# Shaping a minibinder against a DinB family protein

A phenylalanine sits in a loop of the target, a DinB family protein from Cytophagales, flanked by an arginine and a glycine. This loop and the nearby helices offer an 85-residue minibinder a mixture of hydrophobic and charged surface.

Target sequence: MITKSTAKMKDQLKDWFSYNHEANERFMEILTRGEGVPDKPLSLLSHILNAHQIWLDRIYTTGSTSRKPWQQIERVDLAATNNEVYQQTGVYLQAERFGMGLQRPITYSNTQGVRFENTIQEIYMHILFHSAYHRGQIALLLREQGIDPPLSDYIFFKRELQSTTQRSA

Starting binder: GIEEEKKNLEKFKGREPKYLNWLVMQQKSYLEHSPDPKDKEYLEEALEFLKILKKFVKKYFPGEEEIMKIVEESIEIVEKYLAAQ

This is the structural model for those sequences.
């Protein structure tokens, strides 16, 4: 285990969560634009955000949370919720003297009361993979309705940053 | 170092208290479960920073009673560990 690779991983996680925030923003812009969008895409987006908060709460004891994995978030609250989970993640990733190491195990119970153990790094990676998985489901549902999903793959996000930098210079 | 931590605190000025609340909750959670309670050097440095944080909260967040309570609880945790040396 290399301390340098742990520090590099925290920086990489910050970049990945910045992408995750932008990807969520793009989906919610489309999902909140039209009145004809079915409930399932909105439920999936709510699930992404609720799961994100639930996992953060499992890492740090912040008191009891009333968030349920599939609870519907009101359309007007989606952007603020996305910003809150992103900003909270950023605060937790910046901690140095009081930050738990990425390899520290966290014990938690699922909704059925079964106990599990995962490292903090595994939990952060799960949030990212879980979010991408469900965004893929939203994209499929949008296409089935004749709606073009946003360009949201990670590599396209990185390409856009390169293009914007070159054109702005 | 402590000067870098002081600079990082400046990022919370003028922001909503919830951001600082997340920070102080993380600090308390860490202190309850993670440090070696016999690591005197770490504990003394942590206490020095927590006292700076307490002054920062008094100055810039004077109505935030829950934030102050959490910081004071963290100070108590560290002081108990140091007293047990």
């Amino acid at each position: 285990m290399i301390t340098k690779s742990t520090a590099k991983m925290k920086d990489q996680l910050k970049d990945w969560f910045s992408y995750n925030h932008e990807a969520n923003e793009r989906f919610m812009e489309i999902l909140t634009r039209g009145e004809g969008v079915p409930d399932k895409p909105l439920s999936l987006l709510s699930h992404i955000l609720n799961a994100h908060q639930i996992w953060l709460d499992r890492i740090y004891t912040t008191g009891s949370t009333s968030r349920k994995p599939w609870q519907q978030i009101e359309r007007v609250d989606l952007a603020a919720t996305n910003n809150e989970v992103y900003q909270q993640t950023g605060v937790y990733l910046q901690a140095e003297r009081f930050g738990m190491g990425l390899q520290r195990p966290i014990t938690y119970s699922n909704t059925q009361g079964v106990r599990f153990e995962n490292t903090i790094q595994e939990i952060y990676m799960h949030i990212l993979f879980h979010s991408a998985y469900h965004r893929g489901q939203i994209a499929l549902l949008l296409r089935e309705q004749g709606i073009d999903p946003p360009l949201s793959d990670y590599i396209f996000f990185k390409r856009e940053l390169q293009s914007t930098t070159q054109r702005s210079a | 170092g402590i000067e870098e931590e002081k600079k990082n605190l400046e990022k919370f000025k003028g922001r909503e208290p919830k951001y600082l609340n997340w920070l102080v909750m993380q600090q308390k959670s860490y202190l309850e479960h993670s440090p070696d309670p016999k690591d005197k050097e770490y504990l003394e440095e942590a206490l020095e920073f927590l006292k700076i944080l307490k002054k920062f909260v008094k100055k810039y967040f004077p109505g935030e009673e829950e934030i102050m309570k959490i910081v004071e609880e963290s100070i108590e945790i560290v002081e108990k560990y140091l007293a047990a040396q």

At the start, binder helix 2 lies across target Y60, Q87, Q88, V91 and Y92. Helices 2 and 3 meet the phenylalanine, target F98, while binder E5 and E45 form salt bridges with target R97. All structures and outcomes here come from computational prediction, and none from laboratory measurement.

## Round 1: L23F

The replacement L23F brings a predicted gain in binding. In helix 2, leucine rests against target V91, whereas phenylalanine meets target A95. Nearby, binder W22 picks up target Y92, and binder M25 picks up target T61. The larger ring may help seat this helix. The variant becomes the current lead.

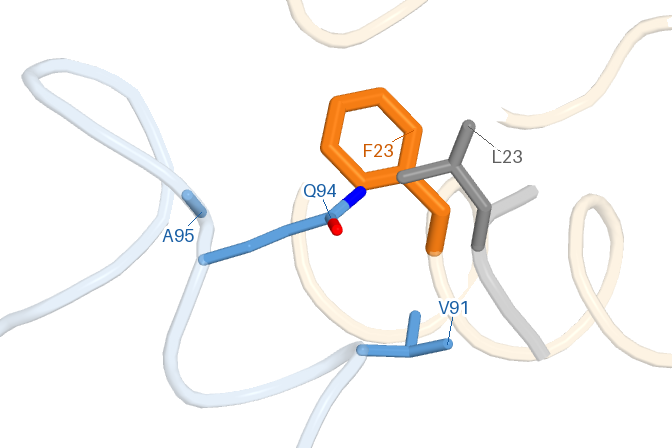
L23F beside target V91, Q94 and A95, with the old side chain gray, the new one orange and target residues blue. The close-ups each come from a single predicted structure, whose polar contacts are dashed; the text follows the consensus of the predictions, so the two can differ.

## Round 2: E45L

E45L is expected to hurt binding. The glutamate in helix 3 pairs with target R97, but leucine finds no stable partner. Losing the salt bridge is the likely cost, and the current lead keeps E45.

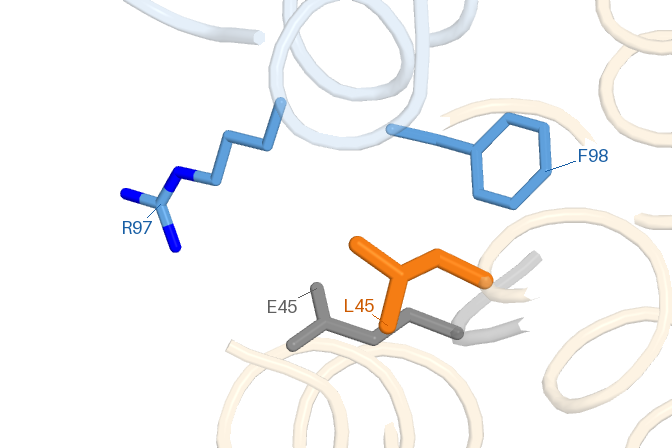
E45L with target R97 and F98.

## Round 3: K11V

K11V produces a large predicted loss. This helix 1 lysine only grazes target Q94, yet with valine the binder cannot be placed reliably. The contacts do not explain this, though valine's poor helix propensity might contribute. The replacement is dropped.

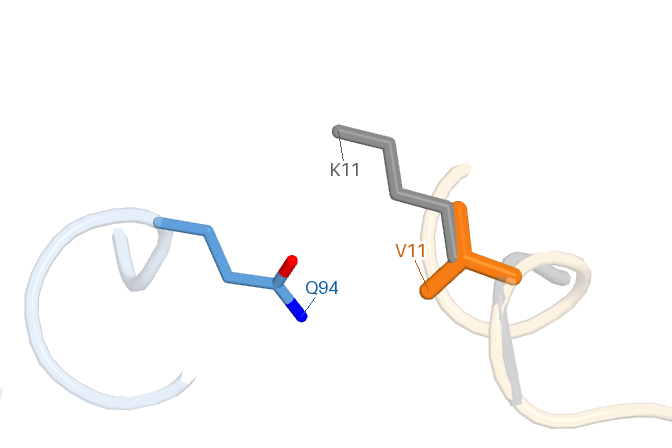
K11V near target Q94, with the variant overlaid on the earlier design's pose.

## Round 4: Y19M, Q26M and A46F

Together, Y19M, Q26M and A46F are predicted to strengthen binding. In helix 2, M19 keeps the tyrosine's contact with target V91 but lets go of Q87. Binder M26 gives up a hydrogen bond to the backbone of target Y92, while retaining contact with target Y60, Y92 and G99 and adding A95. In helix 3, F46 touches target F98, as alanine does.

Flexible methionine plausibly suits the tyrosine-lined patch, and phenylalanine offers target F98 more nonpolar surface, but no single replacement can be credited. All three enter the current lead.

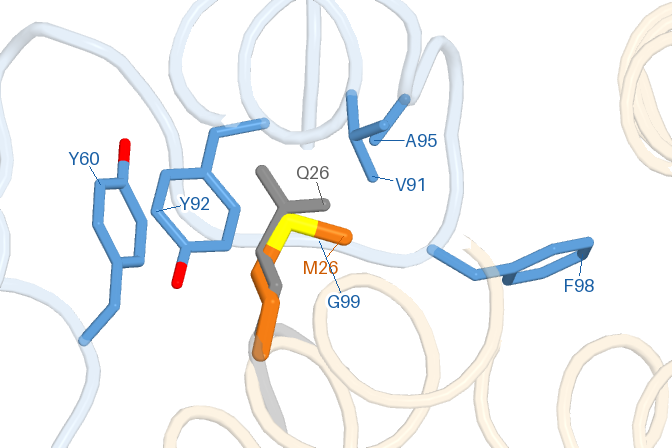
Q26M among target Y60, V91, Y92, A95, F98 and G99.

## Round 5: W22L

W22L yields a large predicted gain. Tryptophan in helix 2 spreads over target E84, Q87, Q88, V91 and Y92, whereas leucine nestles against target Y60 and Q88. Elsewhere, binder N8 gains a backbone hydrogen bond to target Q94, and binder Y42 loses its hold on target R97.

The smaller side chain may let the whole binder settle more favorably, so one residue's broad footprint need not mean a better fit. L22 is carried forward.

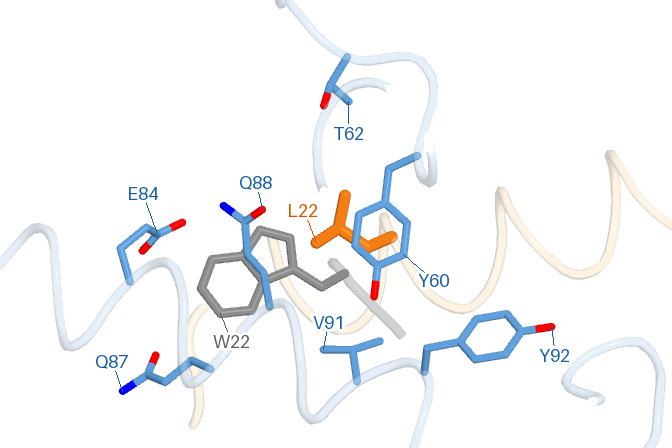
W22L with target Y60, E84, Q87, Q88, V91 and Y92.

## Round 6: F12L, Y30I and E45D

Combining F12L, Y30I and E45D is expected to hurt badly. In the current lead, F12 of helix 1 lies against target V91 and Q94, Y30 of helix 2 against target G99 and R104, and E45 against target R97 and F98. The variant has no dependable binding arrangement. Removing the rings or shortening the acid could each be responsible, and none of the changes is kept.

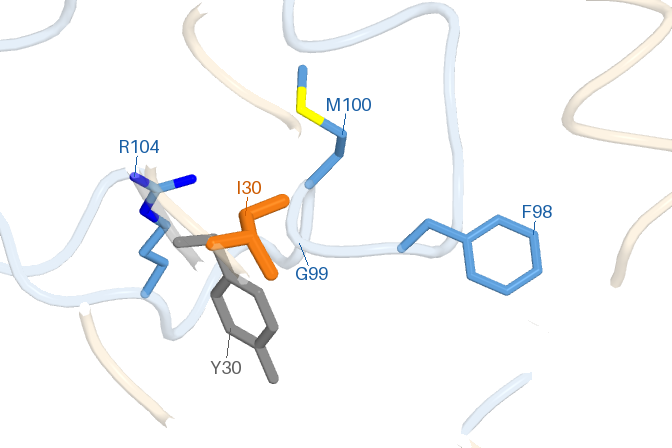
Y30I near target F98, G99, M100 and R104, superimposed on the earlier design's pose.

## Round 7: M19F, M26L and E45R

M19F, M26L and E45R are predicted to weaken binding sharply. Binder position 19 trades target Q88 for E84. At position 26, leucine keeps target Y60 and Y92 but exchanges I59, M100 and a backbone hydrogen bond to R104 for V91 and A95. Binder R45 loses the salt bridge and only brushes target M1 and F98.

The binder also shifts. Repulsion from target R97 is a plausible cause, although the charge reversal is not tested alone. The current lead stands.

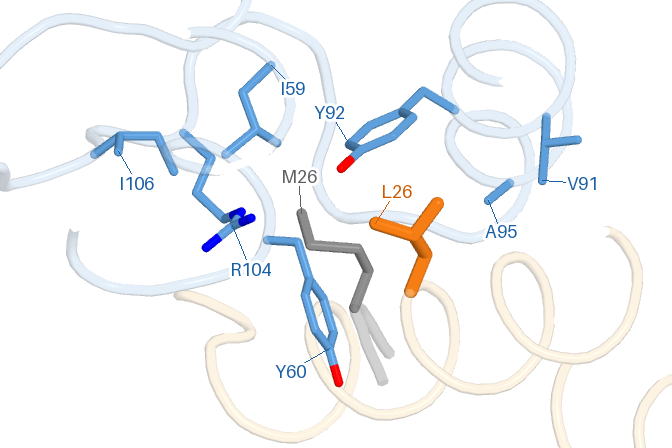
M26L amid target I59, Y60, V91, Y92, A95 and R104.

## Round 8: F46Q

A large predicted loss follows from F46Q. Glutamine still touches target F98 and even adds a hydrogen bond to R97, but the binder moves, and its E5 loses hydrogen bonds to the backbone of target E96 and R97. The new polar bond apparently cannot substitute for the phenyl ring's fit against the loop. Binder F46 stays.

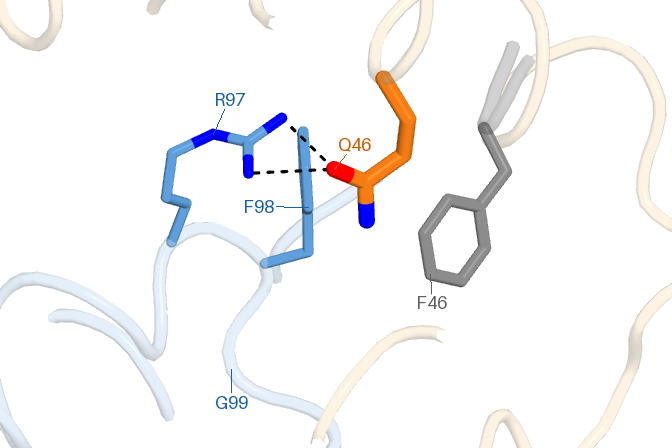
F46Q beside target R97, F98 and G99.

## Round 9: I2V, E5R and F49Y

The set I2V, E5R and F49Y is expected to hurt severely. Binder I2 in helix 1 and F49 in helix 3 both contact target F98, while binder E5 hydrogen-bonds to the backbone of target E96 and R97. After the changes, no trustworthy placement emerges. Arginine's side chain cannot accept hydrogen bonds as glutamate's does, which may matter, as may altered packing around target F98. The set is discarded.

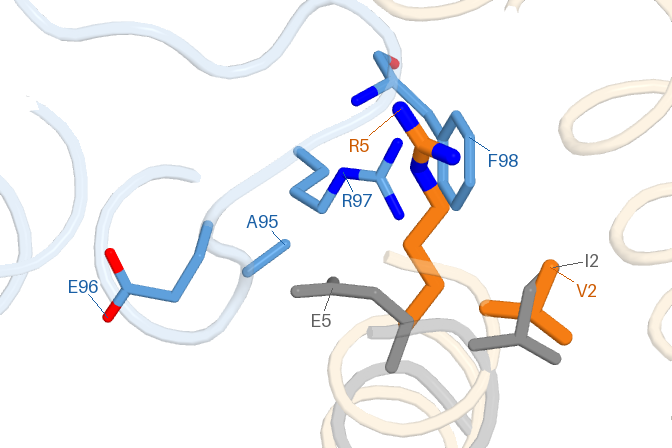
E5R and I2V near target A95, E96, R97 and F98, overlaid on the earlier design's pose.

## Round 10: L22K

L22K is predicted to weaken binding greatly. Lysine reaches the same target residues as leucine, Y60 and Q88, though binder N8 loses its backbone hydrogen bond to target Q94. Such similar contacts hardly account for the size of the effect, but partly burying a charge could. The current lead retains leucine.

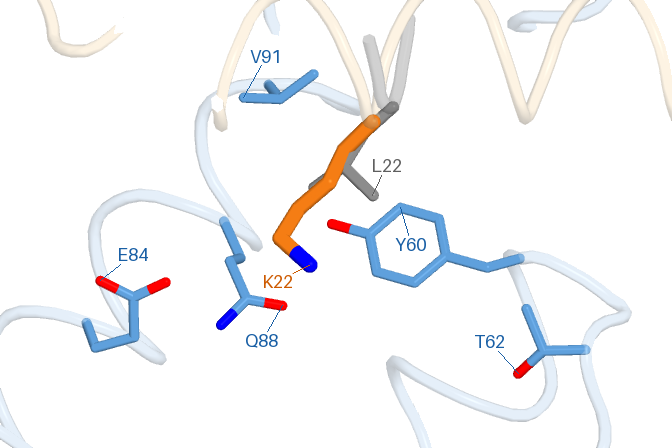
L22K with target Y60, T62, E84, Q88 and V91.

## Round 11: E5N, S29Q and Y30S

With E5N, S29Q and Y30S, the predicted loss is large. Binder N5 merely skims target Q94 and R97, without glutamate's bonds to the loop backbone. In helix 2, position 29 switches its hydrogen bond from target R104 to the backbone of target Y60, and position 30 leaves target G99 and R104 to bond with E96. The binder is displaced, and its new bonds seem not to repay what is lost. The variant is set aside.

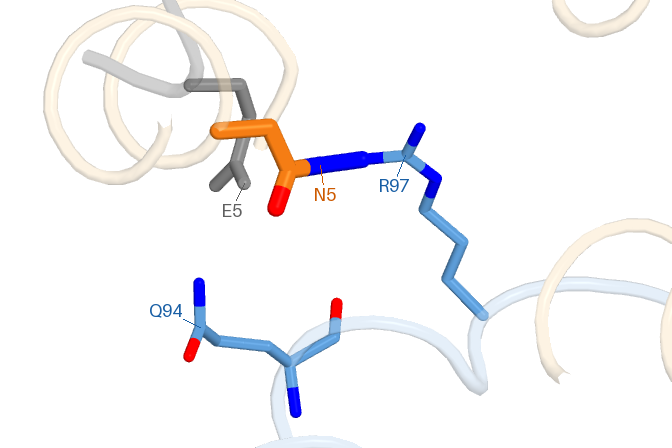
E5N near target Q94 and R97, with the old binder superimposed on the new pose.

## Round 12: F49E

F49E is expected to do great harm to binding. The helix 3 phenylalanine leans on target F98, and with glutamate in its place the binder's position becomes uncertain. A carboxylate is probably a poor partner for that nonpolar ring and might also disturb the binder's own packing. The current lead is unchanged.

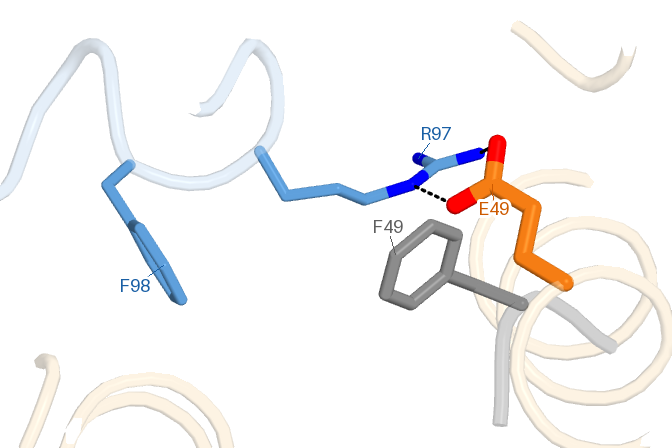
F49E beside target R97 and F98.

## Round 13: Y30A, E45D and F46P

Y30A, E45D and F46P add up to a steep predicted loss. The original binder residues cover target G99 and R104, pair with target R97 and press against target F98, respectively. The variant gives no reliable complex to inspect. Proline may distort helix 3, and the shorter side chains may fall short of their partners, but these effects cannot be separated. None is adopted.

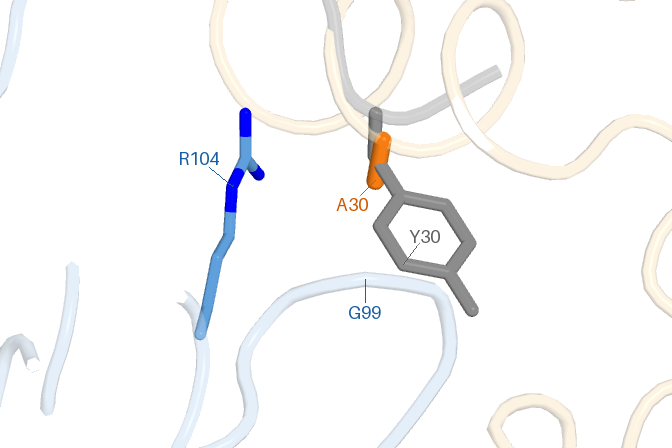
Y30A near target G99 and R104, placed on the earlier design's pose.

## Round 14: M26L, Y30T and F46W

Binding is predicted to be much weaker with M26L, Y30T and F46W. Binder L26 keeps target Y60, Y92 and M100 but loses I59 and the backbone bond to R104. Binder T30 hydrogen-bonds to target R104 and the G99 backbone, where tyrosine supplies packing, and binder W46 remains on target F98.

Farther away, binder I2 parts from target F98, and binder N8 and K11 lose contacts with target Q94. This suggests that local changes loosen helix 1. The current lead remains in place.

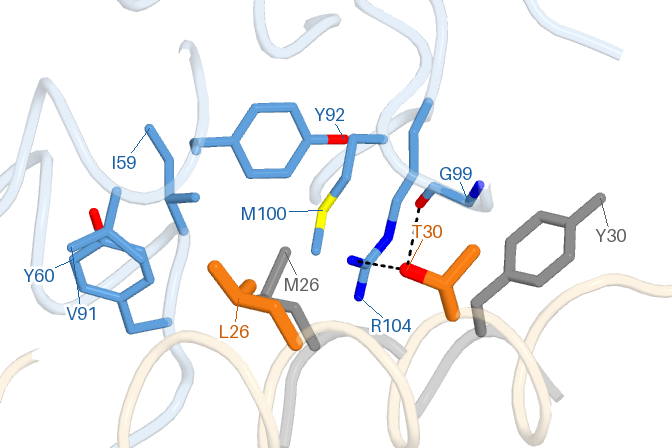
M26L and Y30T with target I59, Y60, Y92, G99, M100 and R104.

## Round 15: E5F, Y42H and E45A

E5F, Y42H and E45A bring a heavy predicted loss. They remove the glutamates that engage the target's loop backbone and R97 side chain, along with a helix 3 tyrosine that touches target F98. The resulting pose is too uncertain to interpret. Loss of those polar anchors is a reasonable suspect, and the variant is not kept.

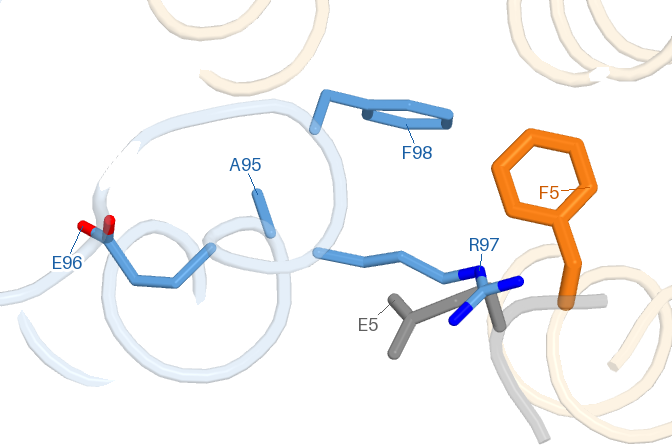
E5F beside target A95, E96, R97 and F98.

## Y19M, W22L, L23F, Q26M and A46F combined

The best design overall is the one from round 5. It has a confidently modelled interface and is predicted to bind far better than the starting binder.

Final binder: GIEEEKKNLEKFKGREPKMLNLFVMMQKSYLEHSPDPKDKEYLEEFLEFLKILKKFVKKYFPGEEEIMKIVEESIEIVEKYLAAQ

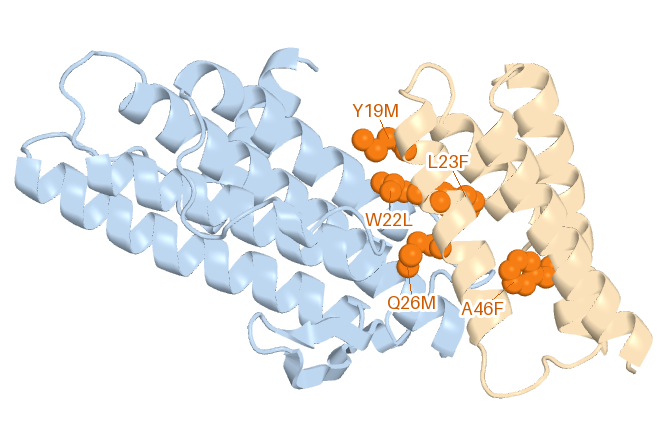
The whole final complex, with the target pale blue, the binder pale orange and side chains that differ from the start as orange spheres.

The predictions favor a hydrophobic enclosure for target F98, built from binder I2, Y42, F46 and F49, with single replacements supporting phenylalanine at 46 and 49. Beside it, they favor binder E45 for its salt bridge to target R97. Binder E5 on the loop backbone and Y30 against target G99 and R104 also appear worth keeping, though both are changed only in combinations.

Along helix 2, the preferred side chains are nonpolar: a compact leucine at 22 against target Y60 and Q88, and phenylalanine at 23 against target A95 and M100. Methionines at 19, on target V91, and at 26, on target Y60 and Y92, have support as part of a group. The predictions argue against charge or tryptophan's bulk at binder position 22, valine at 11, glutamine at 46, an acid at 49, and giving up the glutamate at 45.